# Reshaping a nanobody around a methionine loop

A methionine sits in a loop of the target, the NADH:ubiquinone oxidoreductase 30kDa subunit domain-containing protein from bacteria. Its greasy, flexible side chain has a tyrosine and two acidic residues for neighbors, and our binder, a nanobody, starts out against it.

Target: MIKIEVSLENVRDKIKEFYKEKEWHFLTLNGVALEDNKVEIQWIFSKYEAMDEVVVFYAKIKYSEIVPSIVDIIPSAIISQREIVDMFGVEVEGSEKGLYLDEDSELRPLSCTVN

Starting nanobody: QVQLVESGGGLVQAGGSLRLSCAVSGRTFSISVLGWFRQAPGKEREFVAGIPVSDGYTYVADSAKGRFTISRDNAKNSVYLQMDSLKPEDTALYYCAALSLIRNPRTGSIDIKFYWGQGTQVTVSS

This is the structural model for those sequences.
Amino acid sequence: MIKIEVSLENVRDKIKEFYKEKEWHFLTLNGVALEDNKVEIQWIFSKYEAMDEVVVFYAKIKYSEIVPSIVDIIPSAIISQREIVDMFGVEVEGSEKGLYLDEDSELRPLSCTVN
Amino acid sequence: QVQLVESGGGLVQAGGSLRLSCAVSGRTFSISVLGWFRQAPGKEREFVAGIPVSDGYTYVADSAKGRFTISRDNAKNSVYLQMDSLKPEDTALYYCAALSLIRNPRTGSIDIKFYWGQGTQVTVSS
Repeated sequence: MIKIEVSLENVRDKIKEFYKEKEWHFLTLNGVALEDNKVEIQWIFSKYEAMDEVVVFYAKIKYSEIVPSIVDIIPSAIISQREIVDMFGVEVEGSEKGLYLDEDSELRPLSCTVN
Repeated sequence: QVQLVESGGGLVQAGGSLRLSCAVSGRTFSISVLGWFRQAPGKEREFVAGIPVSDGYTYVADSAKGRFTISRDNAKNSVYLQMDSLKPEDTALYYCAALSLIRNPRTGSIDIKFYWGQGTQVTVSS
């Protein structure tokens, strides 16, 4: 597993240079909760010709920061972008945080006091 | 804990066809990519074809383009390799492979595992 630190400002360019759809499979966009109200965002790839070769681009951010979308580069990323918004409450460009709170039966957000 | 069982290998004349099958069991929900690799005696294992679970695009090694086709049957938890226009150079032990990804919901940690089958022999006579 190779880890490459990126920033929200350069991650799109780094992925554009790296990604060749015939060589790399985009596995997922992942989030790992950190201390001090931060989250590590991870863009994870595997190589088709050596599927045990894994590359992870990562950025440590605050939950208030907006993660850029890579759907224009990798259309399949939309699924994991939606999942990370739902699971961690991070904001991704083009995916709004409040979408998973739209159910009337769950007007109270994900608090421990919700019935 | 993914298990892969290949079948469909055998002896075939050059120019012939074979269809390999791989039955997938265990934690099938965690599989991200399925594929085929092959290893000829005295050579390193090489990629043949791959199919991501998330979409329908297939990826085939240059040595097999236009001759081999990978496909999935989700209802049967199976992946297939259709091999046409076989050559003696295609003689190898063919392995089904799976890349599994599991997210720990408490920590967000990712566990990535790679699984092989036992292989099925394909022998192409000239």

All structures and binding effects here come from prediction, not measurement. Numbering runs sequentially along each chain, without an antibody scheme.

That methionine is Met51. Initially, the binder's CDR1, CDR2 and framework cover it and the target's His25 and Tyr48, while CDR3 stretches across Leu27 and Asn30 to Met87. Each design makes replacements in the best binder so far, the parent.

## L101T

What does L101T do in CDR3? Computed binding goes down. The binder's Leu101 rests against the target's Leu27, which the shorter, more polar threonine only grazes, probably weakening a hydrophobic contact. The binder's Ser32 also loses its hydrogen bond to the target's His25.

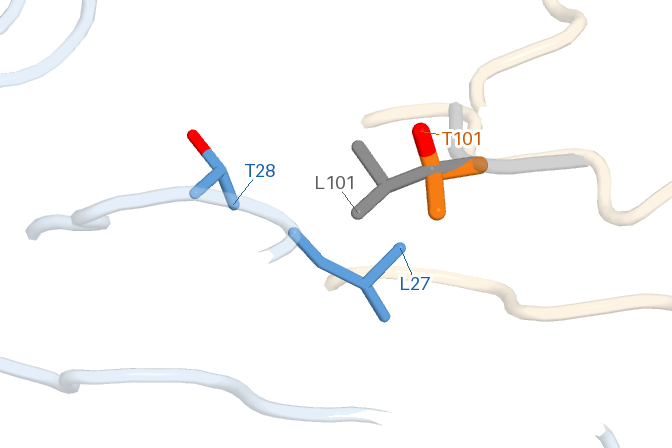
L101T, with the old side chain in gray, the new one in orange and the target's Leu27 and Thr28 in blue. Dashes in these pictures mark polar contacts in a single prediction; a bond that most other predictions lack is treated as absent in the text.

## I110V

How does I110V, one carbon smaller, compare? Computed binding holds about steady. In CDR3, valine meets the target's Asn30 and Ile44 just as isoleucine does, so the extra carbon seems dispensable. The parent stays.

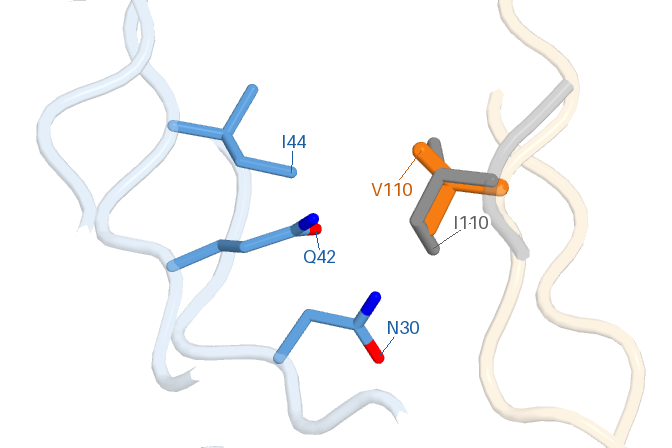
I110V beside the target's Asn30, Gln42 and Ile44.

## R103Y

What follows from R103Y? Computed binding goes down sharply. CDR3's Arg103 hydrogen-bonds to the target's Thr28 and Asn30 and lies against Met87. Tyrosine yields no reliable pose, so its contacts are unknown, but it lacks arginine's charge and flexible reach.

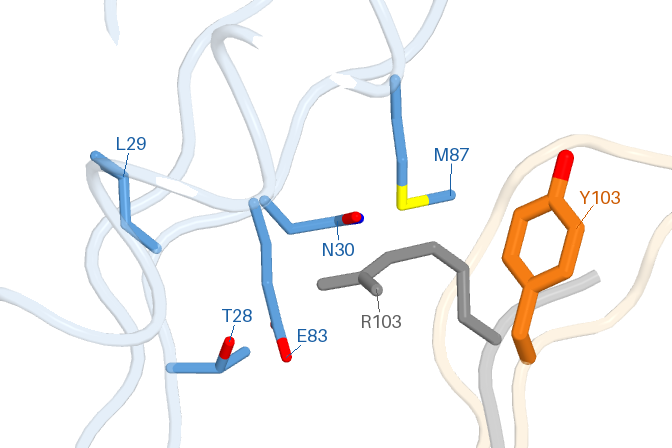
R103Y laid onto the parent's pose, near the target's Thr28, Asn30, Glu83 and Met87.

## P52V + A98I

How do P52V in CDR2 and A98I in CDR3 fare together? Computed binding goes up. Valine keeps proline's contact with the target's His25 but leaves Tyr48, which the binder's Tyr57 picks up. Ile98 brushes the target's Met51, where alanine had no steady partner.

Meanwhile, the binder's Ser32 loses its hydrogen bond, and its Val33 leaves the target's His25 and Tyr48. These trades don't clearly explain the gain or credit either replacement. Both carry forward into a new parent, where Arg103 forms a salt bridge with the target's Glu83.

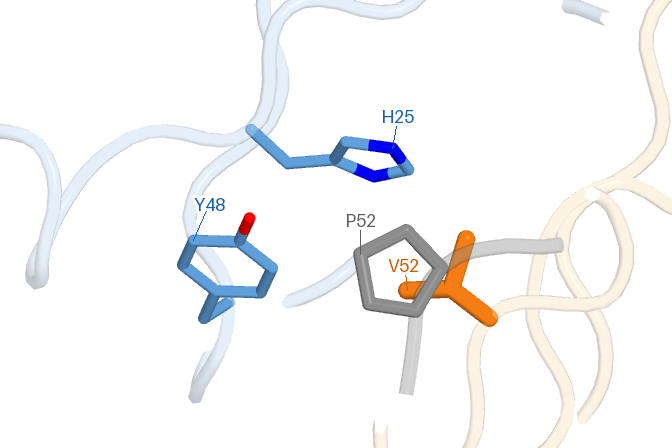
P52V beside the target's His25 and Tyr48.

## T107Q + S109L

What happens when CDR3 takes T107Q + S109L? Computed binding drops. Leu109 settles against the target's Val32, which serine only skimmed, and position 107 trades a faint touch on the target's Phe88 for faint ones on its Val32 and Ala33. The contacts offer no clear cause.

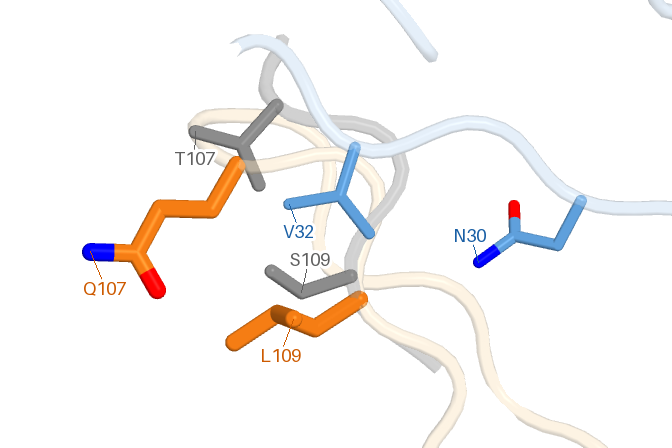
S109L and T107Q near the target's Asn30 and Val32.

## Y59R + G108H

Where does Y59R + G108H lead? Computed binding goes down a long way. In CDR2, Arg59 exchanges tyrosine's contact with the target's Tyr48 for a salt bridge to Glu49 and a hydrogen bond to the Lys22 backbone. In CDR3, His108 engages the target's Asn30 and Phe88 more firmly than glycine.

However, the binder's Arg103 loses its salt bridge. That or the missing tyrosine may outweigh the additions.

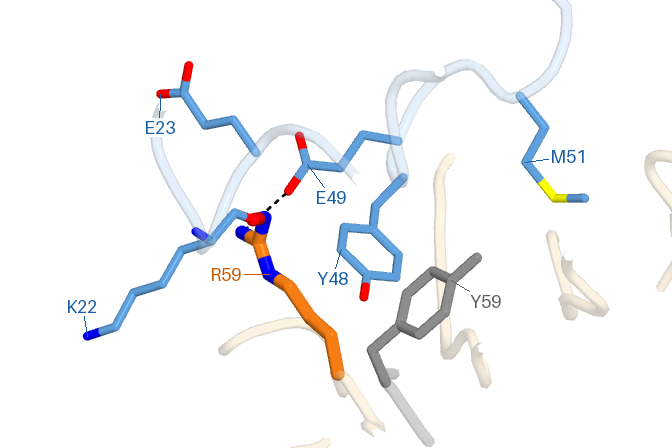
Y59R near the target's Lys22, Tyr48 and Glu49.

## I98W + F114L

What about I98W + F114L, both in CDR3? Computed binding is essentially unchanged. Trp98 only brushes the target's Met51, as isoleucine did, and Leu114 keeps phenylalanine's contacts with Met51 and Asp52. The pose shifts: CDR1 gains contacts while the binder's Tyr57, Leu99 and Arg103 lose some, perhaps an even trade. The parent is kept.

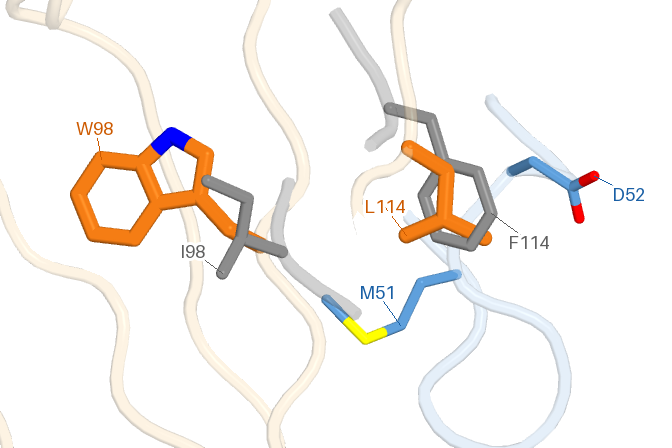
F114L and I98W by the target's Met51 and Asp52.

## L34F + R103H

How does L34F + R103H play out? Computed binding falls steeply. CDR1's Phe34 loses leucine's light touch on the target's Met51, and the pose moves. His103 only skims the target's Asn30 and Gly31, giving up Glu83 and Met87. Histidine is short and mostly uncharged, making it the likelier cause, though it isn't tested alone.

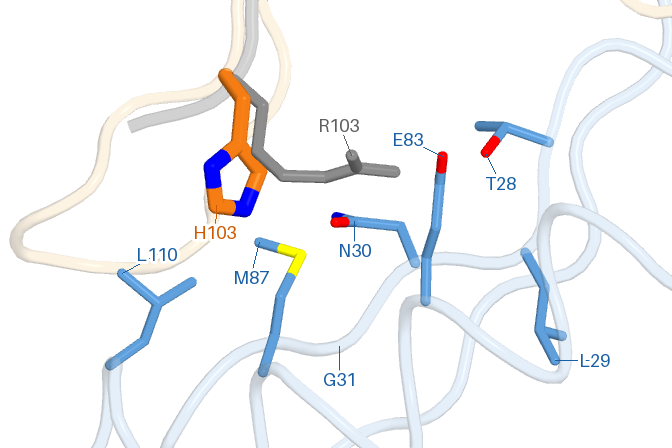
R103H near the target's Asn30, Gly31, Glu83 and Met87.

## V33F + G108S

What comes of V33F in CDR1 with G108S in CDR3? Computed binding goes down heavily. Phe33 keeps valine's contact with the target's Met51 and adds Tyr48, which the binder's Tyr57 loses. Ser108 meets the target's Phe88 and makes a backbone hydrogen bond with Asn30.

The binder's Lys65 also nears the target's Lys22, a repulsive pairing. Losing glycine's flexibility might matter too, but neither replacement is isolated.

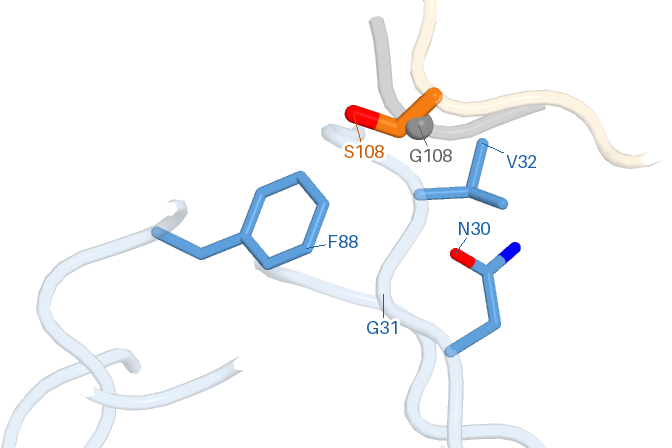
G108S near the target's Asn30 and Phe88.

## L99W

And L99W, in CDR3? Computed binding goes far down. The binder's Leu99 nestles against the target's Leu27, whereas tryptophan produces no trustworthy pose. Its double ring is plausibly too bulky here.

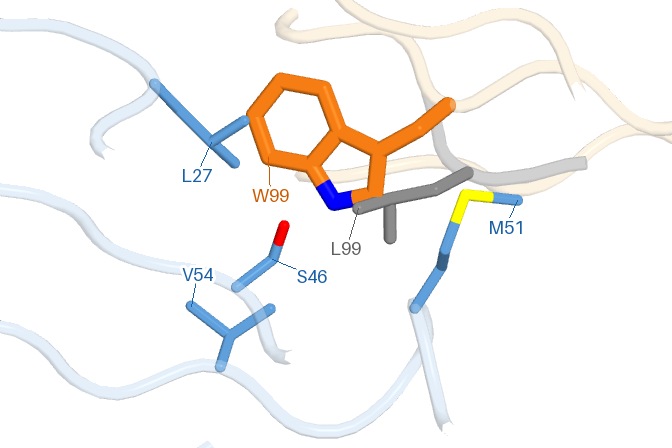
L99W near the target's Leu27, Met51 and Val54.

## Y57L + F114I

What do Y57L + F114I bring? Computed binding declines. Leucine in CDR2 loses tyrosine's contact with the target's Tyr48, while Ile114 still meets Met51 and Asp52. The binder's Arg103 salt bridge also goes, and its Lys65 approaches the target's Lys22, leaving several possible causes.

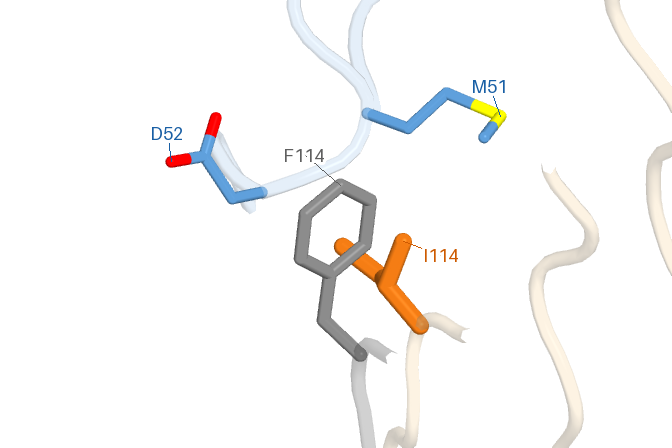
F114I beside the target's Met51 and Asp52.

## V33A

What is the effect of V33A alone? Computed binding goes down substantially. The binder's Val33 leans on the target's Met51, but alanine hardly reaches it or His25, and Arg103's salt bridge disappears. A single methyl group is probably too little to fill this spot.

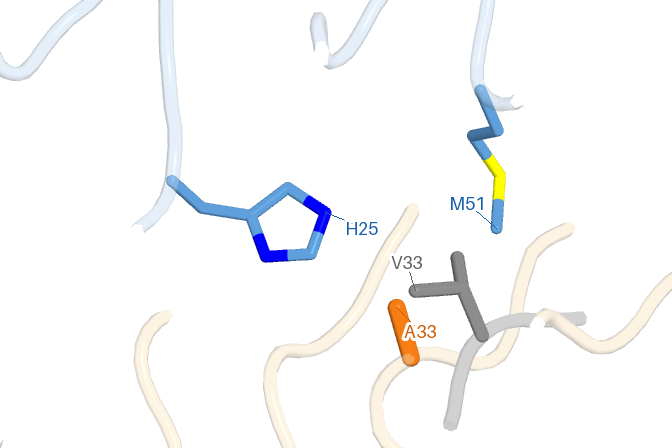
V33A beside the target's His25 and Met51.

## V33T

How about V33T? Computed binding goes up. Threonine has roughly valine's shape and keeps the contact with the target's Met51, while adding a hydrogen bond to His25. Its hydroxyl seems to suit this boundary between greasy and polar surfaces. Thr33 joins the parent.

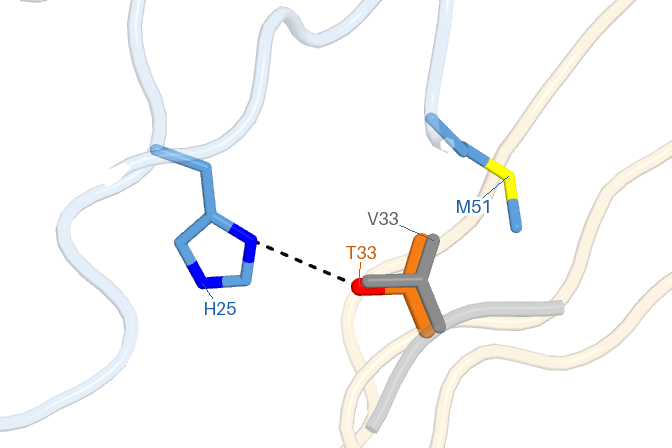
V33T between the target's His25 and Met51.

## F114Y

What does the added hydroxyl of F114Y do? Computed binding goes down sharply. Tyrosine meets the target's Met51 and Asp52 as phenylalanine does, so local contacts don't explain it.

Elsewhere, CDR3 gains hydrogen bonds to the target's Asn30 and Ala33 but loses three links: Arg103 to the target's Glu83, Ser109 to its Gly31 backbone, and Ile110 to its Thr28. That exchange may be the cost.

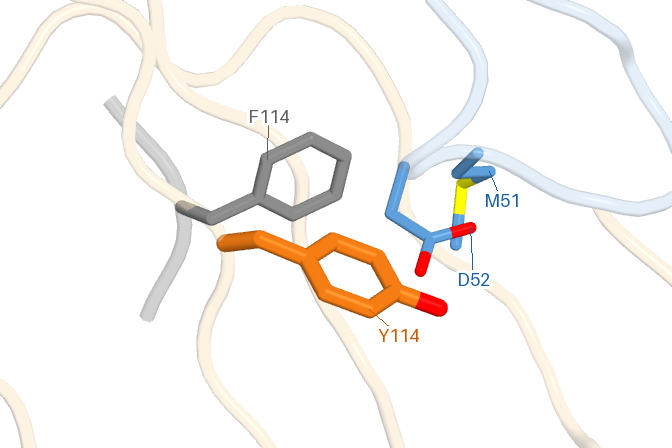
F114Y beside the target's Met51 and Asp52.

## S32E + F114N

How do the polar replacements S32E + F114N compare? Computed binding decreases. CDR1's Glu32 lies against the target's Leu27, which serine only grazed, putting charge beside hydrocarbon. Asn114 stays by the target's Asp52 but swaps packing with Met51 for a hydrogen bond to its backbone. Either could hurt, and the binder's Arg103 also leaves the target's Glu83 and Met87.

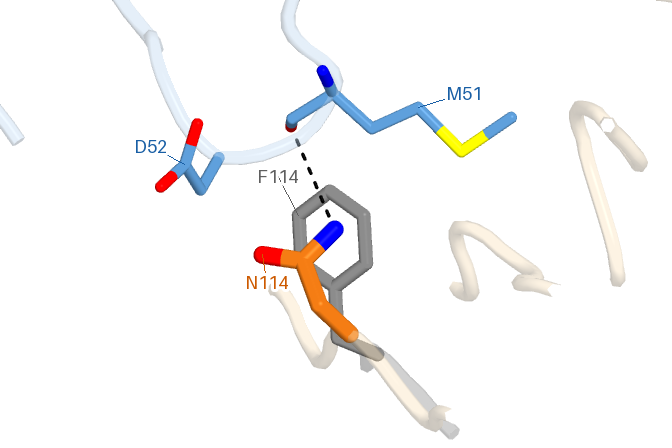
F114N beside the target's Met51 and Asp52.

## S109Y + F114L

What happens with S109Y + F114L? Computed binding goes down markedly. Tyr109 gives up serine's hydrogen bond to the target's Gly31 backbone, instead touching its Val32 and Gln42 and bonding to Glu40. Leu114 retains phenylalanine's partners. The pose shifts, and Arg103 leaves the target's Glu83 and Met87. Since F114L appeared in an earlier neutral pair, suspicion leans toward the bulky tyrosine.

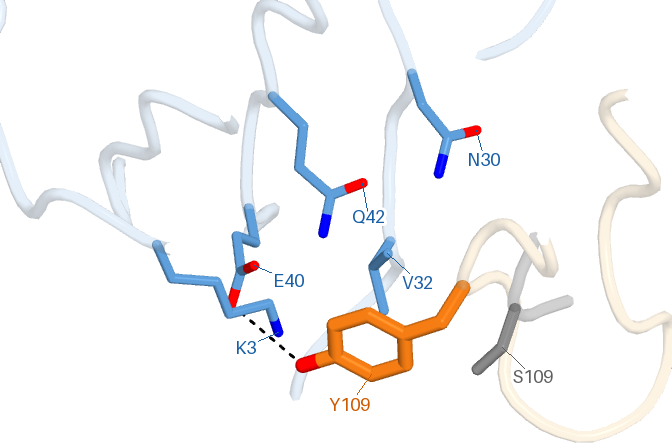
S109Y near the target's Val32, Glu40 and Gln42, with the parent laid onto the new pose.

## T107Y + I112M

Where does T107Y + I112M take CDR3? Computed binding plunges. Tyr107 trades a faint touch on the target's Phe88 for a backbone hydrogen bond with its Ala33. Met112 keeps isoleucine's contact with the target's Ile44 and adds Met1 and Val54. But the pose moves, breaking the same three CDR3 links as F114Y, which may outweigh these additions.

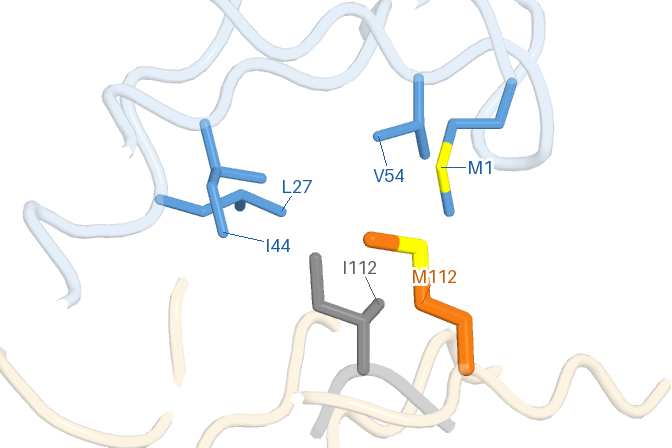
I112M near the target's Met1, Ile44 and Val54.

## S32A + T33Y

What does CDR1 make of S32A + T33Y? Computed binding goes up. Ala32 only grazes the target's His25 and Leu27, like serine. Tyr33 gives up threonine's hydrogen bond to His25 but spans the target's His25, Tyr48 and Met51, and hydrogen-bonds to the Tyr48 backbone. The binder's Ala97 and Trp116 also gain Met51, while its Tyr57 leaves Tyr48.

A broad ring with a polar tip plausibly suits this mixed surface, though the pair is never separated. Both replacements are kept.

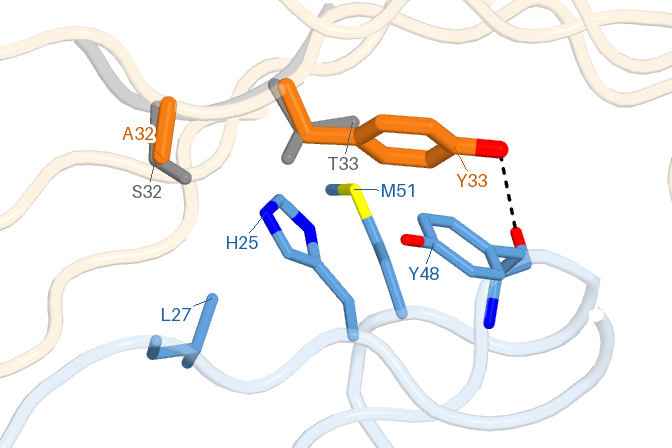
T33Y and S32A among the target's His25, Leu27, Tyr48 and Met51.

## The resulting nanobody

The best design overall carries S32A + T33Y + P52V + A98I, with its tyrosine replacing the original Val33 by way of threonine. Its computed binding is far above the start's, and its interface is predicted with confidence.

Final nanobody: QVQLVESGGGLVQAGGSLRLSCAVSGRTFSIAYLGWFRQAPGKEREFVAGIVVSDGYTYVADSAKGRFTISRDNAKNSVYLQMDSLKPEDTALYYCAILSLIRNPRTGSIDIKFYWGQGTQVTVSS

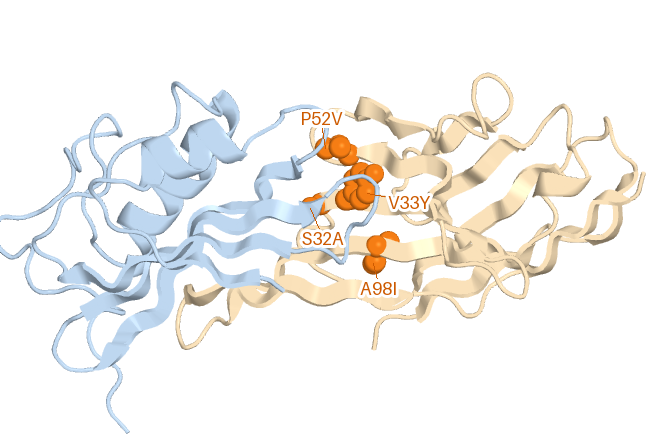
The final complex, with the target pale blue, the binder pale orange and side chains that differ from the start as orange spheres.

## What this target wants

The predictions favor a largely hydrophobic collar around the target's Met51, supplied by the binder's Tyr33, Phe37, Ala97, Leu99, Phe114 and Trp116. Position 33 does well with enough bulk to reach Met51 plus a hydroxyl: threonine, or tyrosine alongside Ala32. At the collar's edge, the binder's Val52 and Tyr59 meet the target's Tyr48, and Arg45 pairs with its Asp52.

Along CDR3, they favor leucines at 99 and 101 against the target's Leu27, isoleucine or valine at 110, and Ile112 against the target's Ile44. A small serine at 109 bonds to the target's Gly31 backbone, and a long, positive arginine at 103 reaches its Glu83 and Met87.

The predictions disfavor alanine at binder position 33, tryptophan at 99, threonine at 101, tyrosine at 114 and replacing Arg103 with a ring. Every design that alters Thr107, Gly108 or Ser109 also fares worse, although always with a second replacement. Extra contacts alone are a poor guide, especially when they cost Arg103 its salt bridge.